Design notes: a minibinder against the DUF2642 domain-containing protein from Paenibacillus

The target is a DUF2642 domain-containing protein from Paenibacillus, and the sequence used may be only one domain of it.

Target sequence: MTFFWNHKHWKIRIRQLHDQILHLSHELHHVKDDVRQIETKLNEHLWEWKELKEEIRRLARRIEELESLADRVARLEEEVMTGITDNPELHAYFAGKIGSEVRVDTASATLQGVVLTVAEDAVELRESGGDLLIIPFSRITSVQ

Starting binder, 64 residues: SPEVTIEVRGNIVDIRVGDLALHITFGPDGTRVRPSSEDAFRLAEALRPTLFRAAGEWLRRAAQ

Here is the predicted structure of the unmutated complex.
């Protein structure tokens, strides 16, 4: 059977092997491109992760600042006796307007909304757009 | 449990709890709280005592 392995038959097998090598080389090139794409996506995620971690650290510091602000506000409220004696007319006006729309003038703006809550020294309105306004009585120049 | 984020940038405070967001601006004429939805409005109601307190503190510090 060795005589079946003439030069013509052997050339066909070499050509087949050559074609297989070219196919494998082409597939390897595609795998290399796929790996580069994966590496690019991974690097993008790593950058997003680093940015998120830094933002979380900033938020942690800012939460401490906000809690400190809330504590300071609570202390100042304990020290301030009452805002009612400072403007009982405005307190009575807004207390009678809970659930009603009012117009409030300040130094720089006219504000309008439905009265939700009346505190000792401020009023809360809800604008028609859904925003909440907390307006200190000391900043109110007139009411309608 | 929903993820909570709070960002403070000068006179602006952004609070996010899951899908709910509050955009808070402190200013000389008062404090504006912009809820992202009606459910976010309920969040603002739950925070009302803190928001009133923070609004007062900001004004007192701005006067100094």
């Amino acid at each position: 059977m060795t005589f079946f392995w003439n030069h013509k038959h052997w050339k066909i097998r070499i050509r087949q092997l050559h074609d297989q090598i070219l196919h494998l080389s082409h597939e390897l090139h595609h795998v290399k491109d796929d790996v580069r794409q994966i590496e690019t996506k991974l690097n993008e995620h790593l950058w997003e992760w680093k940015e998120l971690k830094e933002e979380i650290r900033r938020l942690a510091r800012r939460i401490e600042e906000l809690e400190s602000l809330a504590d300071r506000v609570a202390r100042l409220e304990e020290e301030v006796m009452t805002g009612i004696t400072d403007n009982p007319e405005l307190h009575a006006y807004f207390a009678g307007k809970i659930g009603s729309e009012v117009r409030v003038d300040t130094a720089s703006a006219t504000l309008q909304g439905v009265v939700l809550t009346v505190a000792e020294d401020a009023v809360e309105l809800r604008e028609s757009g859904g925003d909440l306004l907390i307006i200190p009585f000391s900043r109110i120049t007139s009411v309608q | 449990s929903p993820e909570v984020t709070i960002e403070v940038r000068g006179n602006i405070v952004d609070i996010r709890v899951g899908d709910l967001a509050l955009h808070i601006t402190f200013g000389p004429d008062g404090t504006r709280v912009r809820p992202s939805s009606e459910d976010a409005f309920r969040l603002a109601e739950a925070l009302r005592p803190t928001l009133f307190r923070a609004a007062g503190e900001w004004l007192r510090r701005a006067a100094q």

No binding was measured for anything described here; the structures and the outcomes alike are computed predictions.

Trial 1 combined two edits, lysine in place of Arg34 and isoleucine in place of Phe41. As long as both were included, the binder was predicted to underperform the best design so far, which at this point was the starting design and which stayed in place. Arg34, on the binder's fourth strand, formed a salt bridge with the target's Asp131, and Lys34 kept it. Phe41, on the helix, had been packed against the target's Leu116, Arg126 and Leu132, whereas Ile41 made only slight contact with Arg126. The smaller, non-aromatic side chain probably filled this patch less well, although the two edits were not separated.

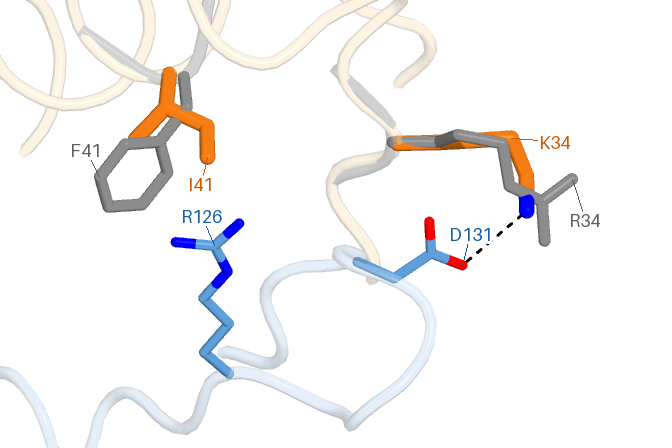
Close-up of isoleucine in place of Phe41 and lysine in place of Arg34, with the old side chains gray, the new ones orange and the target's Arg126 and Asp131 blue; the old binder is laid onto the new pose. Throughout, dashed lines are the polar contacts of just the one model drawn; the discussion ignores those that don't recur across predictions.

Trial 2 paired leucine in place of Thr31 with lysine in place of Arg34. In this variant, the predicted bond with the target was about as strong as in the best design so far, which was kept. Residue 31 is on the fourth strand and pairs with the target's Ile134 through its backbone, and that pairing survived the edit. Lys34 again held its salt bridge with the target's Asp131. Around them, the binder's Arg32 and Pro35 lost some packing, while its Leu51 and Phe52 gained some. A likely reading is that the strand pairing depends little on the side chain at 31.

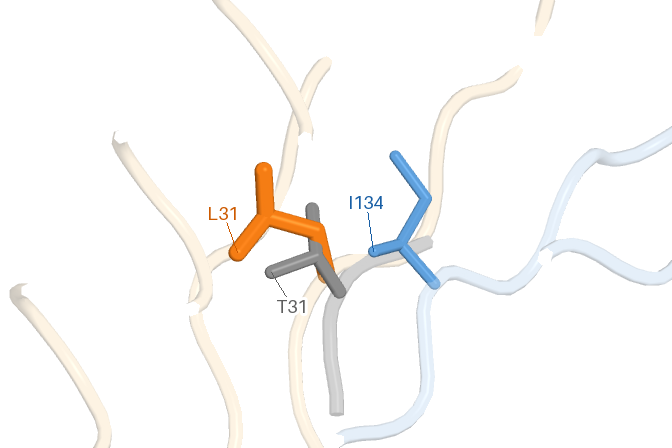
Close-up of leucine in place of Thr31 near the target's Ile134, with the old binder laid onto the new pose.

Trial 3 made a single edit, leucine in place of Gly56. This variant, scored against the target: no clear change in predicted affinity, so the best design so far was not replaced. Gly56 is on the helix and had no steady contact with the target. Leu56 packed against the target's Asp121 and Pro136, and the neighboring Ala55 came to rest on Ile134. The added nonpolar surface was not enough, by itself, to shift the prediction, and the contacts do not show why.

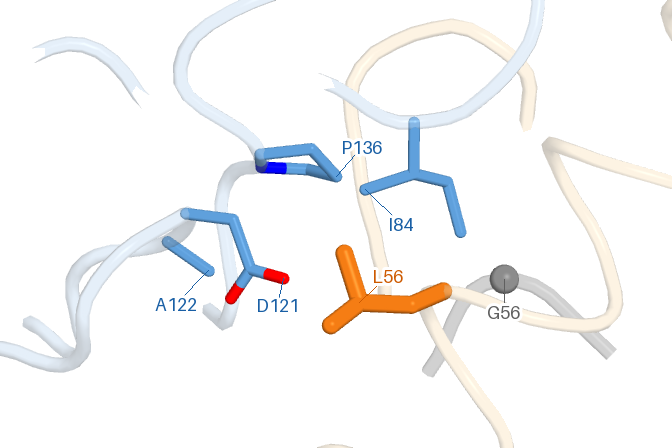
Close-up of leucine in place of Gly56, with the target's Ile84, Asp121, Ala122 and Pro136.

Trial 4 brought in histidine in place of Pro35 and tryptophan in place of Arg53. Computed for the pair: weaker binding to the target, and neither edit was kept. Pro35, at the end of the fourth strand, had packed on the target's Gly130. His35 still did so, and added hydrogen bonds to Arg126 and to the backbone of Gly130. Arg53, on the helix, had no steady contact, while Trp53 packed on the target's Leu46 and Lys50. The binder as a whole settled in a different pose, so these local gains do not explain the result, and neither edit can be singled out.

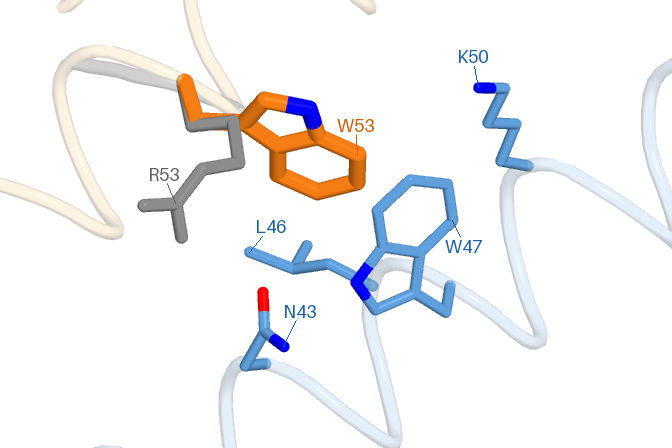
Close-up of tryptophan in place of Arg53, with the target's Asn43, Leu46, Trp47 and Lys50 and the old binder laid onto the new pose.

Trial 5 joined serine in place of Asp29 and valine in place of Arg48. Taken together, the two edits appeared to be binding-neutral in the model, and the best design so far stood. Ser29, in the loop before the fourth strand, kept the hydrogen bonds to the target's Thr106 and Ser108 that Asp29 had made. On the helix, Arg48 had a salt bridge with Glu124 and a hydrogen bond to Thr117. Val48 gave up both and packed on Glu124 and Ile134 instead. Nonpolar contact may have made up for the lost charge pairing, but a double edit cannot settle that.

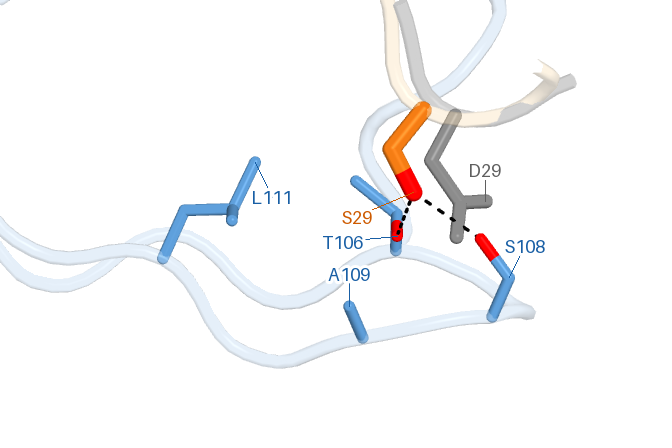
Close-up of serine in place of Asp29, with the target's Thr106, Ser108, Ala109 and Leu111 and the old binder laid onto the new pose.

Trial 6 put alanine in place of Ile6 and leucine in place of Gly56. With both introduced into the binder, binding to the target was predicted to improve, and the double variant became the best design so far. Ile6, on the first strand, had packed on the target's Ile63 and Leu66, and Ala6 had no steady contact there. Leu56 packed on Pro136, and Ala55 again reached Ile134. Leu56 alone had made no clear difference in trial 3, so the gain depended on Ala6 or on the combination. The contacts do not say how, since Ala6 only gave some up.

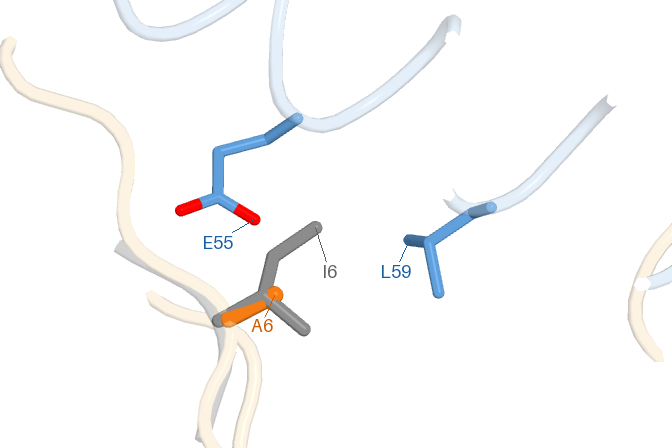
Close-up of alanine in place of Ile6, with the target's Glu55 and Leu59 and the old binder laid onto the new pose.

Trial 7 tested glycine in place of Ala6 together with glutamine in place of Glu57. As long as these were included, the binder was expected to track the best design so far closely, and that design was retained. Neither residue 6, on the first strand, nor residue 57, on the helix, had a steady contact with the target before or after the change. With nothing at the interface gained or lost by either side chain, a flat result is unsurprising.

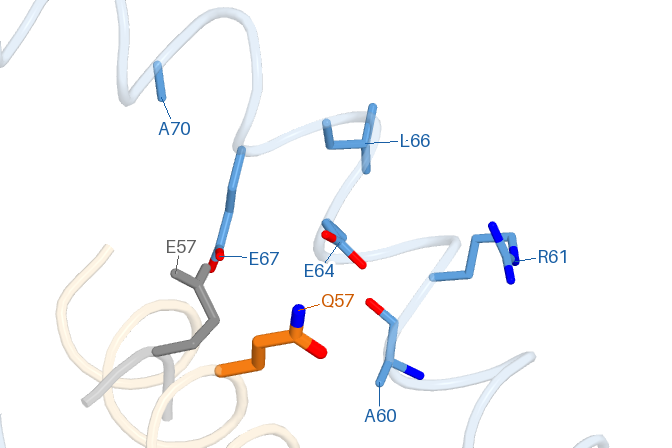
Close-up of glutamine in place of Glu57, with the target's Ala60, Arg61, Glu64, Leu66, Glu67 and Ala70.

Trial 8 placed tyrosine in place of Arg34. In this variant, the predicted bond with the target was far weaker than in the best design so far, and the edit was dropped. Arg34 had both packed on the target's Asp131 and formed a salt bridge with it. Tyr34 still packed there but has no positive charge to offer. The binder's Arg32 also lost its salt bridge and packing with the same aspartate. The loss of positive charge facing Asp131 is the probable cause, in keeping with lysine having preserved the salt bridge here in two earlier trials.

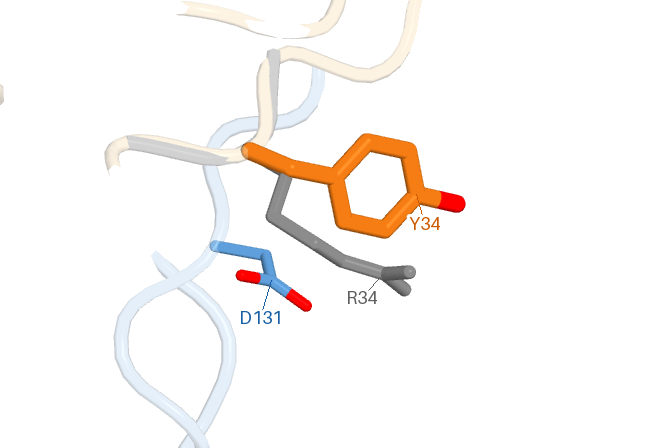
Close-up of tyrosine in place of Arg34 at the target's Asp131, with the old binder laid onto the new pose.

Trial 9 combined phenylalanine in place of Gly30 with isoleucine in place of Val33. This variant, scored against the target: a gain in predicted affinity, and both edits were carried forward. Gly30, in the loop before the fourth strand, had only grazed the target's Ile134 and Pro136. Phe30 packed on Ala109, Leu111, Leu133 and Ile135. Ile33 kept the backbone pairing with Leu132 and packed on both Leu132 and Ile134. The extra nonpolar contact probably helped, though the trial does not show which edit mattered more.

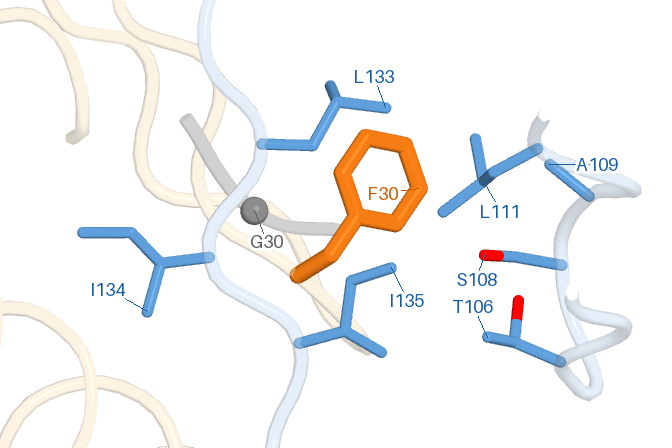
Close-up of phenylalanine in place of Gly30, with the target's Thr106, Ser108, Ala109, Leu111, Leu133, Ile134 and Ile135.

Trial 10 changed one residue, with arginine in place of Ile33. Computed for this edit: much weaker binding to the target, and Ile33 was kept. Arg33 held on to the backbone pairing with the target's Leu132 and the packing on Leu132 and Ile134, and even gained a salt bridge with Glu124. On contacts alone it looks like an improvement. A plausible reason for the large loss is the cost of placing a charged side chain against nonpolar neighbors, which a list of contacts does not capture.

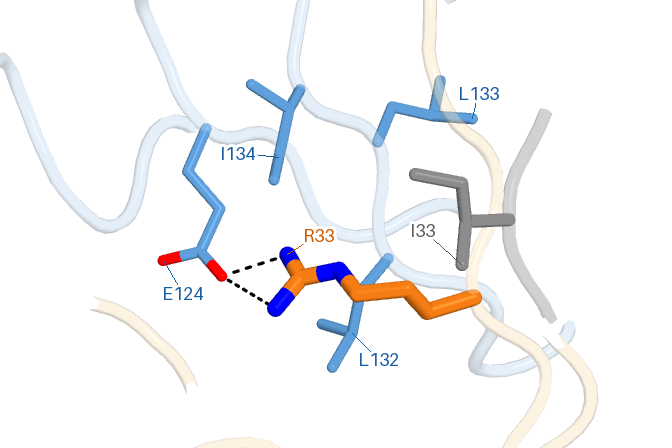
Close-up of arginine in place of Ile33, with the target's Glu124, Leu132, Leu133 and Ile134.

Trial 11 set leucine in place of Phe30 and isoleucine in place of Leu43. Taken together, these edits appeared to be binding-neutral by prediction, and the best design so far was unchanged. Leu30 kept the loop's packing on the target's Leu111 and Ile135 but lost that on Ala109 and Leu133. Leu43, on the helix, had made only marginal contact with the target's Ile56, and Ile43 had no steady contact. Leucine is smaller than phenylalanine but still nonpolar, which may be what this patch chiefly needs.

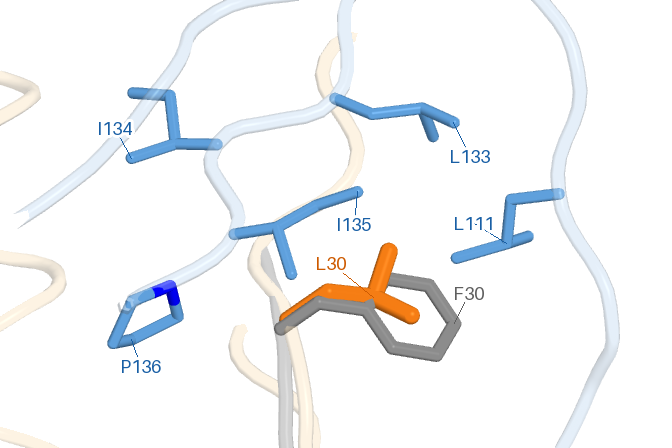
Close-up of leucine in place of Phe30, with the target's Leu111, Leu133, Ile134, Ile135 and Pro136 and the old binder laid onto the new pose.

Trial 12 tried alanine in place of Val17 and asparagine in place of Arg60. With both introduced into the binder, binding to the target was predicted to stay about the same, so neither was adopted. Val17, on the second strand, had scarcely met the target's Leu52, and Ala17 lost even that. Arg60, on the helix, had a salt bridge with Glu78, while the uncharged Asn60 only brushed Ile84. The salt bridge seems to have contributed little to the predicted strength, unless the other edit masked its loss.

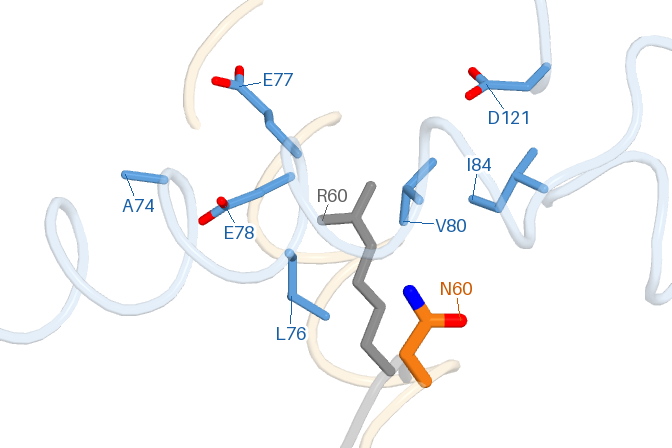
Close-up of asparagine in place of Arg60, with the target's Ala74, Leu76, Glu77, Glu78, Val80, Ile84 and Asp121.

Trial 13 put methionine in place of Ser1. As long as this edit was included, the binder was modelled to perform about as well as the best design so far, which was left alone. Ser1, at the binder's flexible-looking start, had no steady contact with the target. Met1 packed on the target's Trp47, a nonpolar side chain meeting an aromatic one. That single added contact did not register in the prediction.

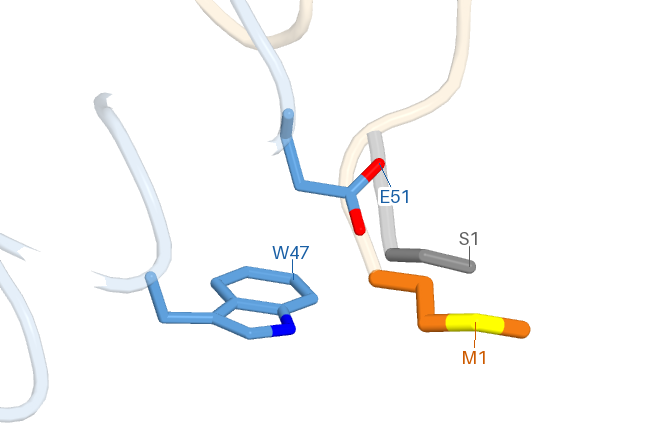
Close-up of methionine in place of Ser1, with the target's Trp47 and Glu51.

Trial 14 tested leucine in place of Phe30 by itself. In this variant, the predicted bond with the target was about as strong as in the best design so far, and Phe30 stayed. As in trial 11, Leu30 packed on the target's Leu111 and Ile135 and gave up Ala109 and Leu133. With no second edit to confuse matters, this suggests that either nonpolar side chain serves at the loop position.

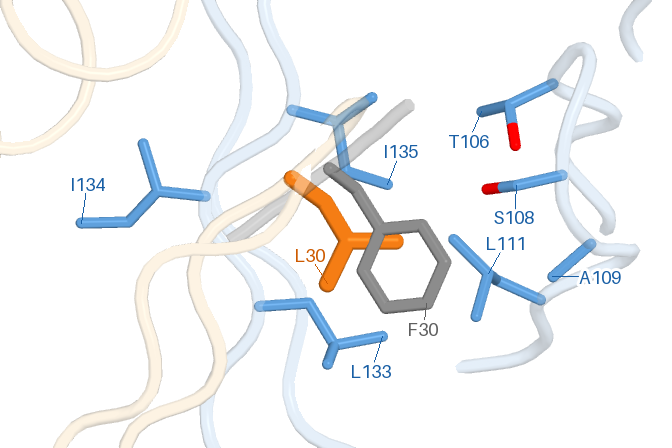
Close-up of leucine in place of Phe30 as a single edit, with the target's Thr106, Ser108, Ala109, Leu111, Leu133, Ile134 and Ile135.

Trial 15 joined isoleucine in place of Asp29 and methionine in place of Leu59. This variant, scored against the target: no clear change in predicted affinity, and the best design so far remained. Ile29 lost the hydrogen bonds Asp29 had made to the target's Ser108 but still packed on Thr106 and Arg139. On the helix, Met59 kept Leu59's packing on Pro136 and lost that on Arg139. Retained packing may have been enough at both places, though opposing effects cannot be excluded.

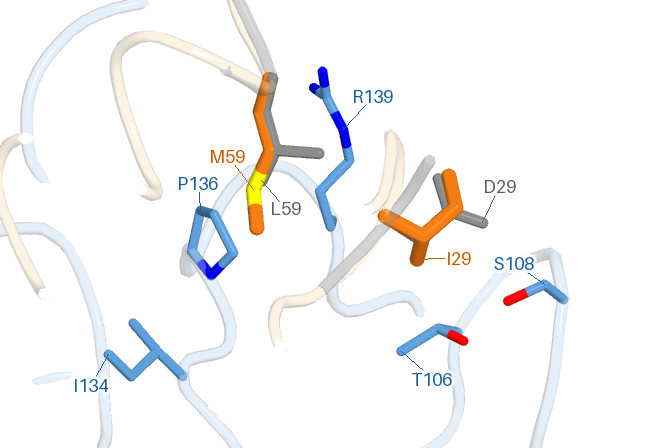
Close-up of isoleucine in place of Asp29 and methionine in place of Leu59, with the target's Thr106, Ser108, Ile134, Pro136 and Arg139 and the old binder laid onto the new pose.

Trial 16 made one edit, tyrosine in place of Phe52. Computed for it: tighter binding to the target, and Tyr52 was carried forward. Phe52, on the helix, had packed on the target's Thr117, Ala119, Ala122, Glu124 and Ile134. Tyr52 still packed on Ala119, Ala122 and Ile134, added Val123, and made hydrogen bonds to Thr117 and to the backbone of Thr117 and Glu124. Elsewhere the binder's Arg53 lost a salt bridge with Glu67. The likely advantage is that tyrosine stays aromatic while its hydroxyl adds polar contacts.

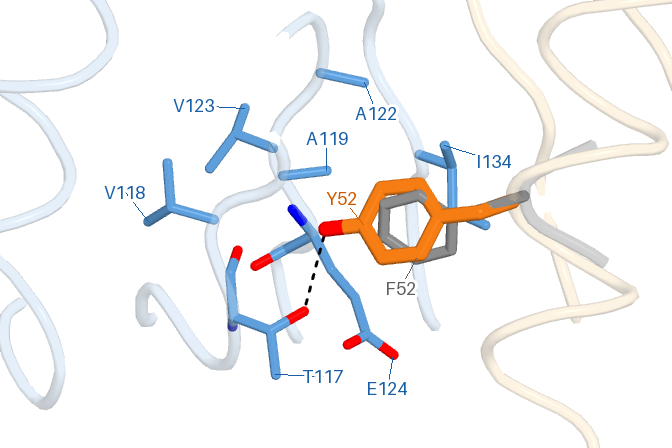
Close-up of tyrosine in place of Phe52, with the target's Thr117, Val118, Ala119, Ala122, Val123, Glu124 and Ile134.

Trial 17 combined histidine in place of Arg32 with histidine in place of Leu56. Taken together, the edits appeared to disfavor binding in the model, and both were left out. Arg32, on the fourth strand, had salt bridges with the target's Glu127 and Asp131. His32 kept only a hydrogen bond to Asp131, along with the packing on Asp131 and Leu133. On the helix, Leu56 had packed on Asp121 and Pro136, and His56 merely touched Asp121. Weaker charge pairing and lost nonpolar contact could each have contributed.

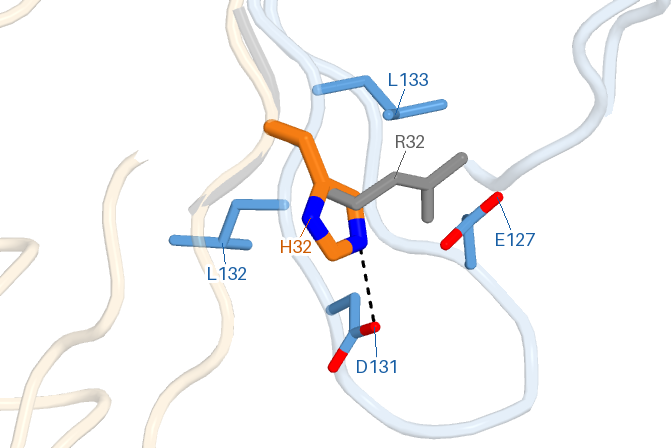
Close-up of histidine in place of Arg32, with the target's Glu127, Asp131, Leu132 and Leu133 and the old binder laid onto the new pose.

Trial 18 placed leucine in place of Arg32. With this edit introduced into the binder, binding to the target was predicted to weaken, and Arg32 was kept. Leu32 still packed on the target's Asp131 and Leu133, but both salt bridges, with Glu127 and Asp131, were gone. Since the packing was unchanged, the missing positive charge is the likeliest reason.

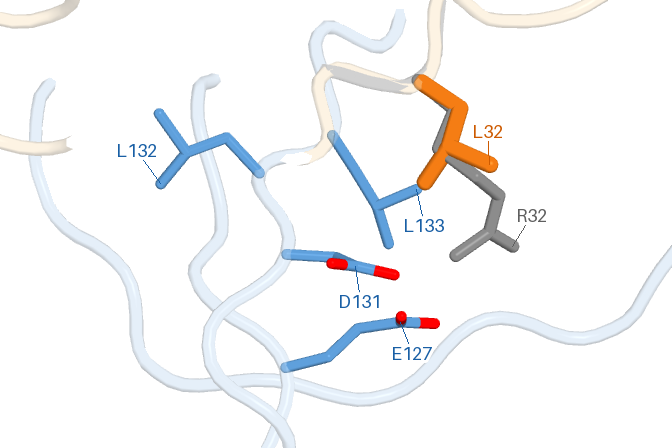
Close-up of leucine in place of Arg32, with the target's Glu127, Asp131, Leu132 and Leu133 and the old binder laid onto the new pose.

The overall best was therefore the design from trial 16. It carries alanine in place of Ile6, phenylalanine in place of Gly30, isoleucine in place of Val33, tyrosine in place of Phe52 and leucine in place of Gly56, and it was predicted to bind far better than the starting design.

Final binder: SPEVTAEVRGNIVDIRVGDLALHITFGPDFTRIRPSSEDAFRLAEALRPTLYRAALEWLRRAAQ

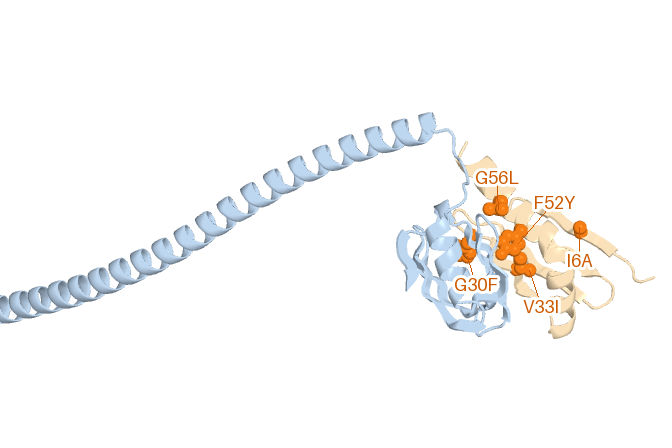
The whole final complex, with the target pale blue, the binder pale orange and the side chains that differ from the start shown as orange spheres.

What the predictions favor against this target is a binder strand paired with the target's strand around Leu132 and Ile134, flanked by positive charge and backed by a helix. Positions 32 and 34 should be positively charged to face the target's Glu127 and Asp131. Arginine was the best choice tried at 32, and lysine kept the salt bridge at 34. Losing the charge was costly at both, most of all at 34. Between them, position 33 favors a nonpolar side chain such as isoleucine, and arginine there should be avoided even though it finds a salt bridge.

In the loop, position 30 favors a nonpolar side chain, with leucine and phenylalanine predicted to do equally well. On the helix, position 52 favors tyrosine, which combines packing with hydrogen bonds. Phenylalanine at 41 and leucine at 56 look worth keeping, but the evidence is weaker: the losses there came in paired edits, and Leu56 alone gave no clear gain. Positions 29, 48 and 59 appeared tolerant, again only in paired edits. Contacts far from this center, such as those at positions 1 and 60, seemed to matter little. Finally, a new contact is not a gain in itself, as Arg33 showed most sharply.